# Tuning a nanobody against a CopG family regulator

The target is a CopG family transcriptional regulator from Actinomycetes.

Target sequence: MAIELSDELIRLEEAAWAEQQENRLTVETAQAVQTAITAHAEATGQSRDEVEAALKKHVRHPAEGDG

Starting nanobody, numbered sequentially: QVQLQESGGGLVQPGGSLRLSCAASGSISDVIIMGWYRQTPGNQRELVATITSAGVTVYADSLKGRFTISRENAENTVYLQMNSLKPEDTAIYYCKYKDLDSSRRVRSYWGQGTQVTVSS

Modelled complex:
Amino acid sequence: MAIELSDELIRLEEAAWAEQQENRLTVETAQAVQTAITAHAEATGQSRDEVEAALKKHVRHPAEGDG
Amino acid sequence: QVQLQESGGGLVQPGGSLRLSCAASGSISDVIIMGWYRQTPGNQRELVATITSAGVTVYADSLKGRFTISRENAENTVYLQMNSLKPEDTAIYYCKYKDLDSSRRVRSYWGQGTQVTVSS
Repeated sequence: MAIELSDELIRLEEAAWAEQQENRLTVETAQAVQTAITAHAEATGQSRDEVEAALKKHVRHPAEGDG
Repeated sequence: QVQLQESGGGLVQPGGSLRLSCAASGSISDVIIMGWYRQTPGNQRELVATITSAGVTVYADSLKGRFTISRENAENTVYLQMNSLKPEDTAIYYCKYKDLDSSRRVRSYWGQGTQVTVSS
């Protein structure tokens, strides 16, 4: 089944990724993403690990999905 | 130009309560995280609480159950309700906002700080 992601979750991961690429990832952004992944997985009944993997693939490696 | 202004600080007796507010002026992009930090003399700023645009909250472990962060979704205003205050909560409290601009860059904004003093 396709993993469901929300725009808010995607924006949080985009922020974390942007900070990480500039070697300035902050604790507050990292904690917010981790907590949001857990909350999203619980709310949608999806596996936390699958949500995290799909989220990071969507944000960090969009060219690999090509479409 | 975005400016953040804290309010609600002051002097309170132990066991008392204060409510801090932080308001943004100027044009602010898509706010993703709002939060509160505090700092005592000689120490680094420490995280108190954060809240995301979706309402997900994170609190420092030492504050469990005494502080509540909340936000006005439409107004980019964040609040910190502080209950059961202790002398060790005495600090300058700063709000911090993060936005994600149209170029997918994160910018951080800090307030000027508001003093909270809990005196026995």

All structures and effects here come from a prediction model, not measurement, and real binding may differ.

## 1. D30Y/A54G

In the binder's CDR1, D30 forms a salt bridge with target R11, while A54 in CDR2 rests against target E8. What happens when they become tyrosine and glycine?

Prediction: The modelled interaction gets stronger, and this mutant becomes the baseline. Y30 packs against R11 without the salt bridge, and G54 only grazes E8. An aromatic ring may suit arginine's long, flat side chain, though either substitution could be responsible.

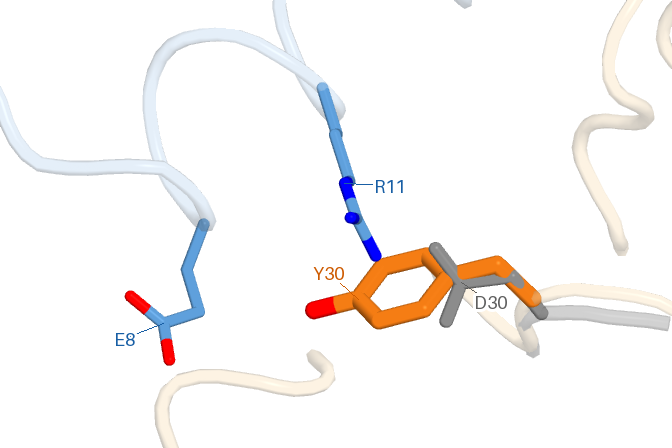
D30Y with target E8 and R11, showing the old side chain in gray, the new in orange and target residues in blue. Dashes in these pictures mark polar contacts in a single prediction; the text counts only contacts that most of the models share.

## 2. Y30R/K98Q

Binder Y30 lies against target R11. In CDR3, K98 forms salt bridges with target E19 and E28 and hydrogen bonds with T26 and T29. How do arginine and glutamine fare here?

Prediction: The modelled interaction is far weaker, with no reliable binding arrangement. R30 might repel R11, and neutral Q98 cannot form salt bridges.

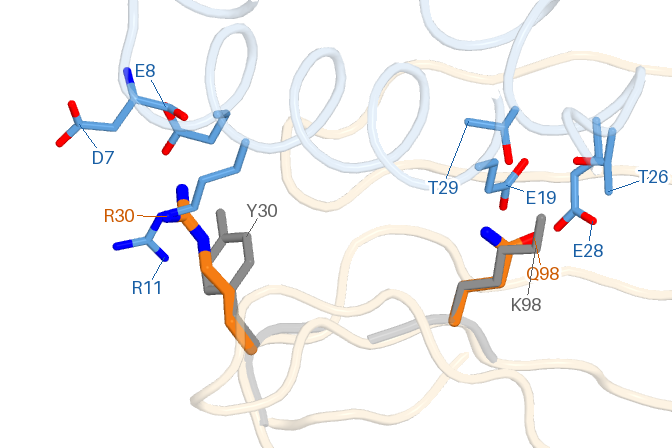
Y30R/K98Q overlaid on the baseline pose, with target R11, E19, T26, E28 and T29.

## 3. T57N/L100Y

Binder T57 in CDR2 hardly reaches target T35, and L100 in CDR3 packs against target R11. What do an amide and a larger ring bring?

Prediction: They weaken the modelled interaction greatly. N57 stays peripheral, Y100 contacts target E14 and A15 instead, and binder T52 loses target L12. The ring may unsettle the fit.

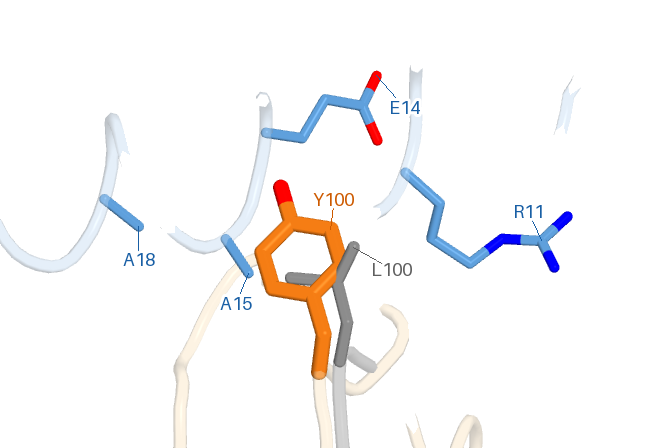
L100Y with target R11, E14, A15 and A18.

## 4. I32V/T52Y

Binder I32 in CDR1 touches target A15, and T52 in CDR2 touches target L12. What if one shrinks while the other grows?

Prediction: A stronger modelled interaction makes this the new baseline. V32 contacts target R11 and A15, while Y52 spans E8, L12 and A36. The ring plausibly covers more nonpolar helix surface, but its share of the gain is unknown.

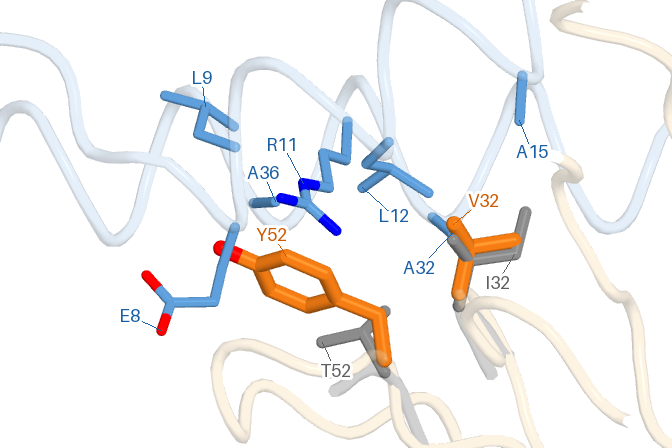
I32V/T52Y with target E8, R11, L12, A15 and A36.

## 5. I33R/S53G

Binder I33 in CDR1 sits against target L12, E28 and T29, and S53 in CDR2 against target E8. How does adding a charge and removing a side chain play out?

Prediction: The modelled interaction becomes much weaker. The binder adopts a different pose, with R33 reaching target H58, P62 and D66, and G53 making little contact. Arginine may be too long or polar beside L12.

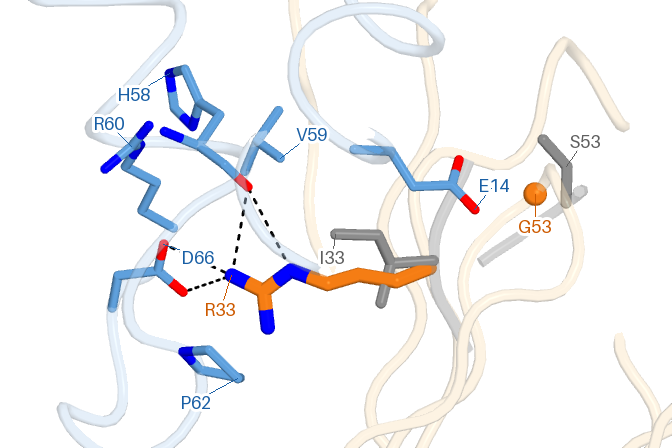
I33R/S53G with the baseline binder overlaid on the mutant's pose, near target H58, P62 and D66.

## 6. I33V/Y52W

Binder I33 and Y52 both touch target L12, with Y52 also reaching E8 and A36. Can valine and tryptophan share that space?

Prediction: Here the modelled interaction weakens sharply. V33 has no consistent contact, while W52 keeps L12 and shifts toward target E28, T29 and A32. Binder V32, V56 and V58 lose contacts, suggesting that the bulkier ring disturbs its neighbours.

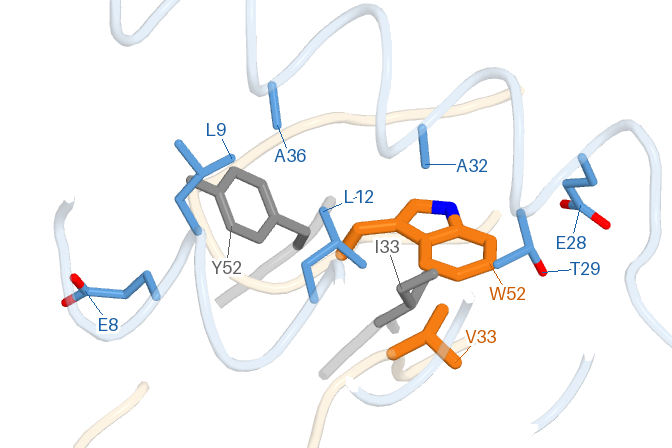
I33V/Y52W with target L12, E28, T29 and A32.

## 7. Y52R/T57I

Binder Y52 covers target E8, L12 and A36, whereas T57 just brushes target T35. What follows from arginine and isoleucine?

Prediction: The result is a far weaker modelled interaction and no dependable pose. A charge probably suits the leucine and alanine surface poorly, although I57 could also contribute.

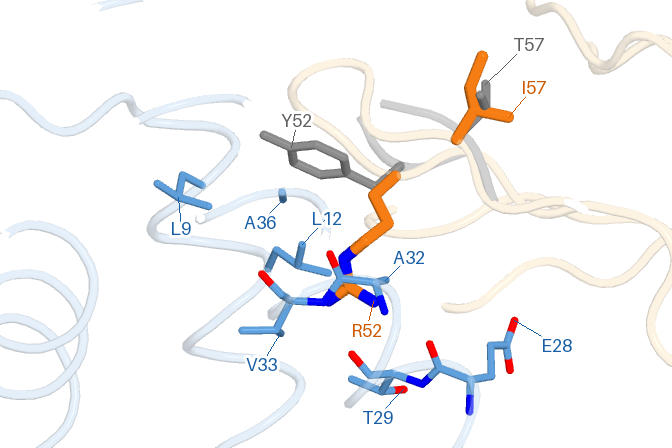
Y52R/T57I overlaid on the baseline pose, with target L12, A32 and A36.

## 8. Y30D/Y52T

Binder Y30 packs against target R11, and Y52 against E8, L12 and A36. What does restoring both starting residues do?

Prediction: The modelled interaction gets weaker. D30 touches R11 without regaining its salt bridge, and T52 keeps only L12. Reduced packing is a likely cause.

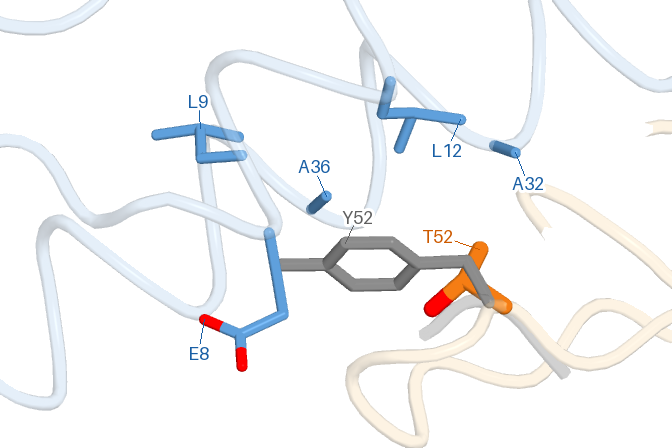
Y52T with target E8, L12 and A36.

## 9. I28L/Y52T

Binder I28 in CDR1 has no consistent target contact, unlike Y52 on E8, L12 and A36. How does threonine fare alongside leucine?

Prediction: The modelled interaction is about unchanged, and the baseline stays. L28 remains out of contact, and T52 again keeps only L12. Unless L28 compensates, this suggests that losing Y30 drove the previous mutant's decline.

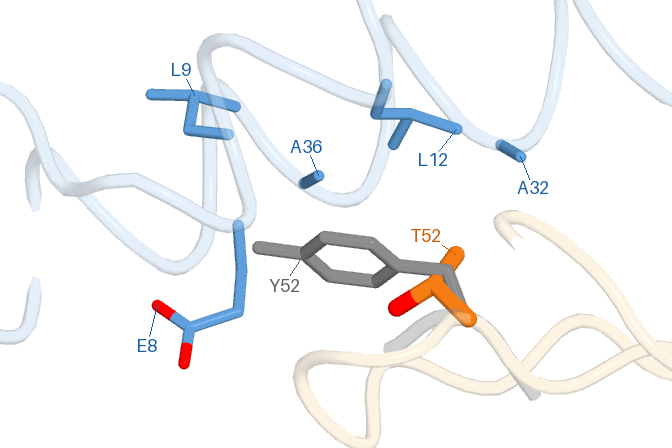
Y52T with target L12, A32 and A36.

## 10. G54H/V56T

In CDR2, binder G54 skims target E8, and V56 packs against target T35, A36 and A39. What do polar replacements offer?

Prediction: A much weaker modelled interaction results. H54 hydrogen-bonds to target T35 and the A36 backbone, but T56 keeps only T35, and binder I33 and Y52 lose target L12. The new bonds seemingly come at the expense of nonpolar packing.

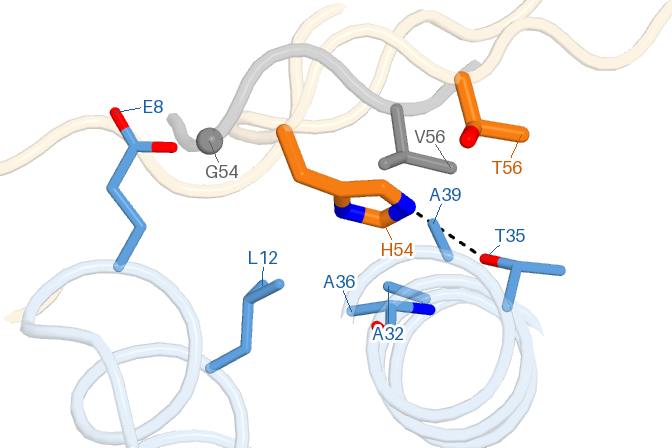
G54H/V56T with target L12, T35, A36 and A39.

## 11. Y30R/R104L

Binder Y30 contacts target R11, and R104 in CDR3 forms a salt bridge with target E14. What if the positive charge moves between these positions?

Prediction: The modelled interaction weakens drastically, leaving no trustworthy pose. Both R30 mutants behave this way, consistent with repulsion from R11, but L104 also gives up a charge pair.

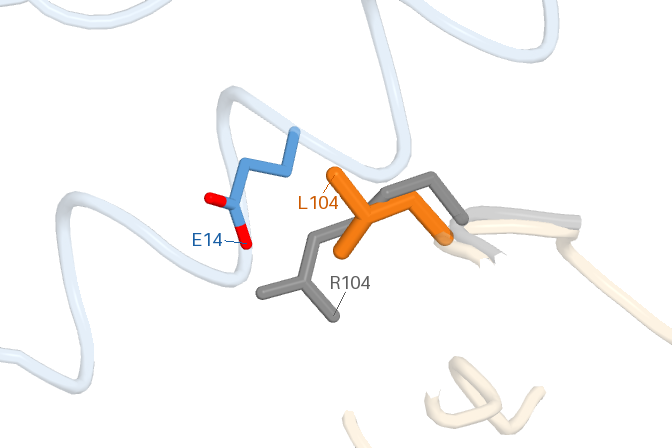
R104L with target E14.

## 12. T50Y/R104L

Binder T50 in CDR2 scarcely touches target E28, while R104 pairs with target E14. How does added packing weigh against that charge?

Prediction: The modelled interaction comes out far weaker. Y50 hydrogen-bonds to target Q31 and the A32 backbone, but binder V58 loses Q31, and L104 touches E14 without a salt bridge. Crowding, the missing charge or both may explain it.

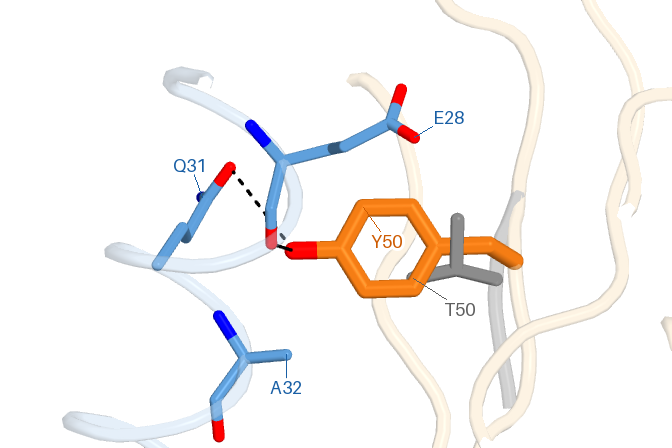
T50Y with target E28, Q31 and A32.

## 13. I28L/I33M

Binder I28 makes no lasting contact, whereas I33 packs against target L12, E28 and T29. What changes with leucine and flexible methionine?

Prediction: The modelled interaction strengthens, and both substitutions join the baseline. Neither holds a steady contact, so the effect seems indirect. Binder Y52 leaves target E8 and A36 and hydrogen-bonds to T29, while framework Y37 and L47 gain packing against target E28. Replacing branched I33 may allow this resettling.

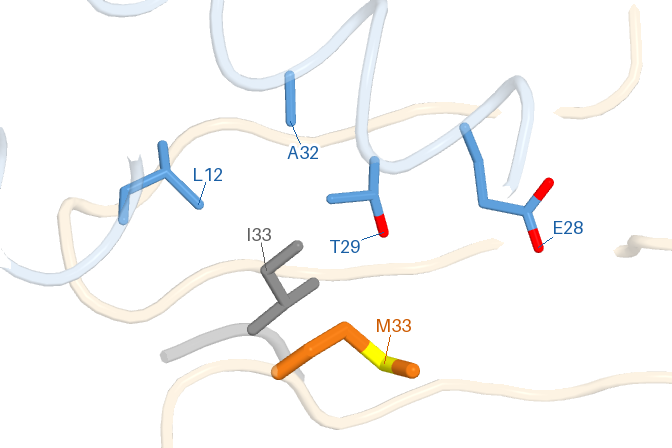
I33M with target L12, E28, T29 and A32.

## 14. K98D/V106K

Binder K98 pairs with target E19 and hydrogen-bonds to T29. V106, also in CDR3, packs against target A15 and E19. Can lysine serve from this other position?

Prediction: The modelled interaction is greatly weakened. K106 does form a salt bridge with E19, but D98 puts a negative charge beside that glutamate, and repulsion probably outweighs the gain.

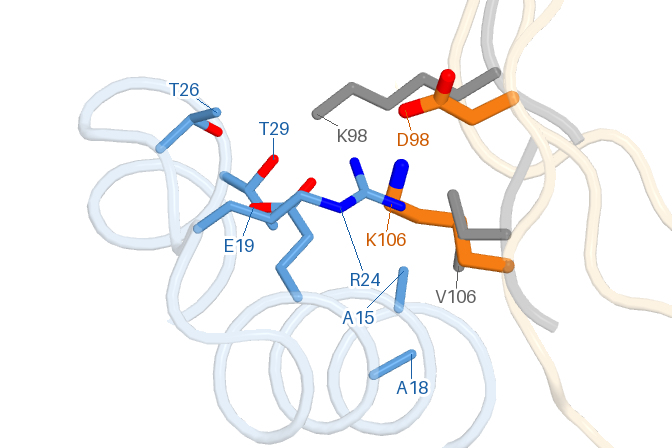
K98D/V106K with target A15, E19, R24 and T29.

## 15. Y52N/R104Y

Binder Y52 now packs against target L12, T29 and A32, and R104 pairs with target E14. What do asparagine and tyrosine make of these sites?

Prediction: No convincing pose emerges, and the modelled interaction is far weaker. N52 offers little nonpolar surface and Y104 no charge, so either could be the cause.

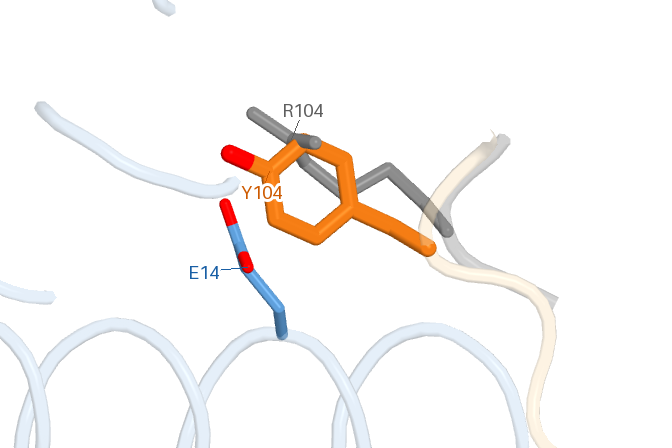
R104Y overlaid on the baseline pose, with target E14.

## 16. Y52H/V56L

Binder Y52 hydrogen-bonds to target T29, and V56 rests on target A32, T35 and A36. How do a smaller ring and a longer side chain fit?

Prediction: Together they make the modelled interaction much weaker. H52 touches target L12 and A32 but loses T29, while L56 keeps valine's partners. Binder R104 also approaches the like-charged target R11. Lost hydrogen bonding and repulsion may both matter.

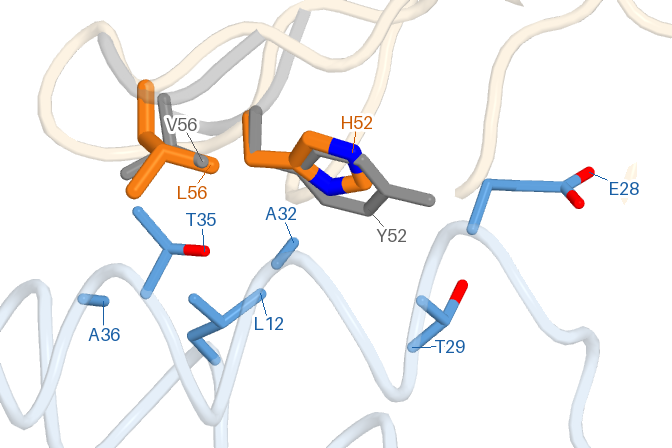
Y52H/V56L with target L12, T29, A32, T35 and A36.

## 17. Y30T/Y52L

Binder Y30 lies on target R11, and Y52 on L12, T29 and A32. Can nonaromatic residues take their places?

Prediction: This mutant has a weaker modelled interaction. T30 hardly reaches R11 and L52 keeps only A32. Binder M33 picks up L12 and T29, apparently without making up the loss.

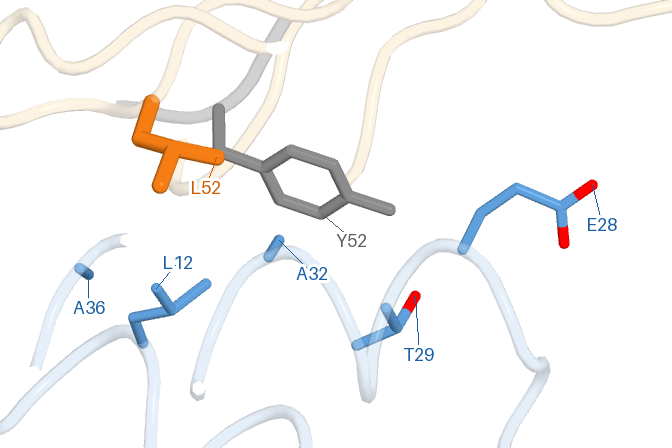
Y52L with target L12, T29 and A32.

## What this target wants

The best design is mutant 13, carrying I28L/D30Y/I32V/I33M/T52Y/A54G. Its modelled interaction is far stronger than the start's, and its interface is confidently predicted.

Final sequence: QVQLQESGGGLVQPGGSLRLSCAASGSLSYVVMMGWYRQTPGNQRELVATIYSGGVTVYADSLKGRFTISRENAENTVYLQMNSLKPEDTAIYYCKYKDLDSSRRVRSYWGQGTQVTVSS

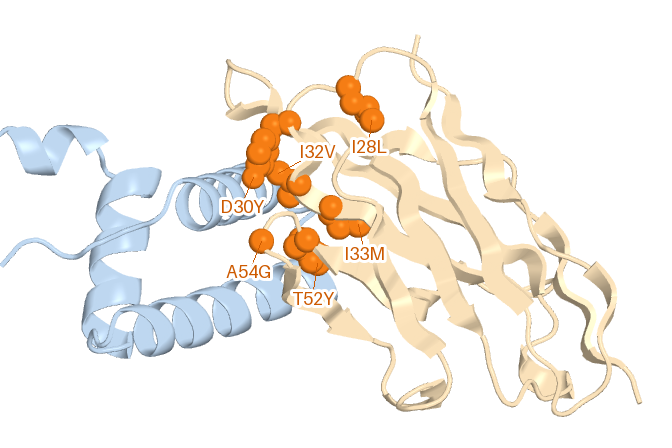
The final complex, with the target pale blue, the binder pale orange and substituted side chains as orange spheres.

The predictions favor nonpolar packing along the target's helices, flanked by complementary charges. Binder Y30 lies against target R11, and V32, L100 and V106 surround target A15. Binder Y52 covers target L12 and A32 and hydrogen-bonds to T29, although threonine was tolerated in one earlier mutant. Binder V56 and V58 add compact packing around target A32, and framework Y37 and L47 meet target E28. Positive side chains at binder 98 and 104 pair with target E19 and E14.

The predictions disfavor like charges beside target R11 or E19, arginine at binder 33 or 52, and bulky rings at 50, 54 or 100 that gain contacts while their neighbours lose others. Because substitutions came in pairs, these single-position preferences remain inferences.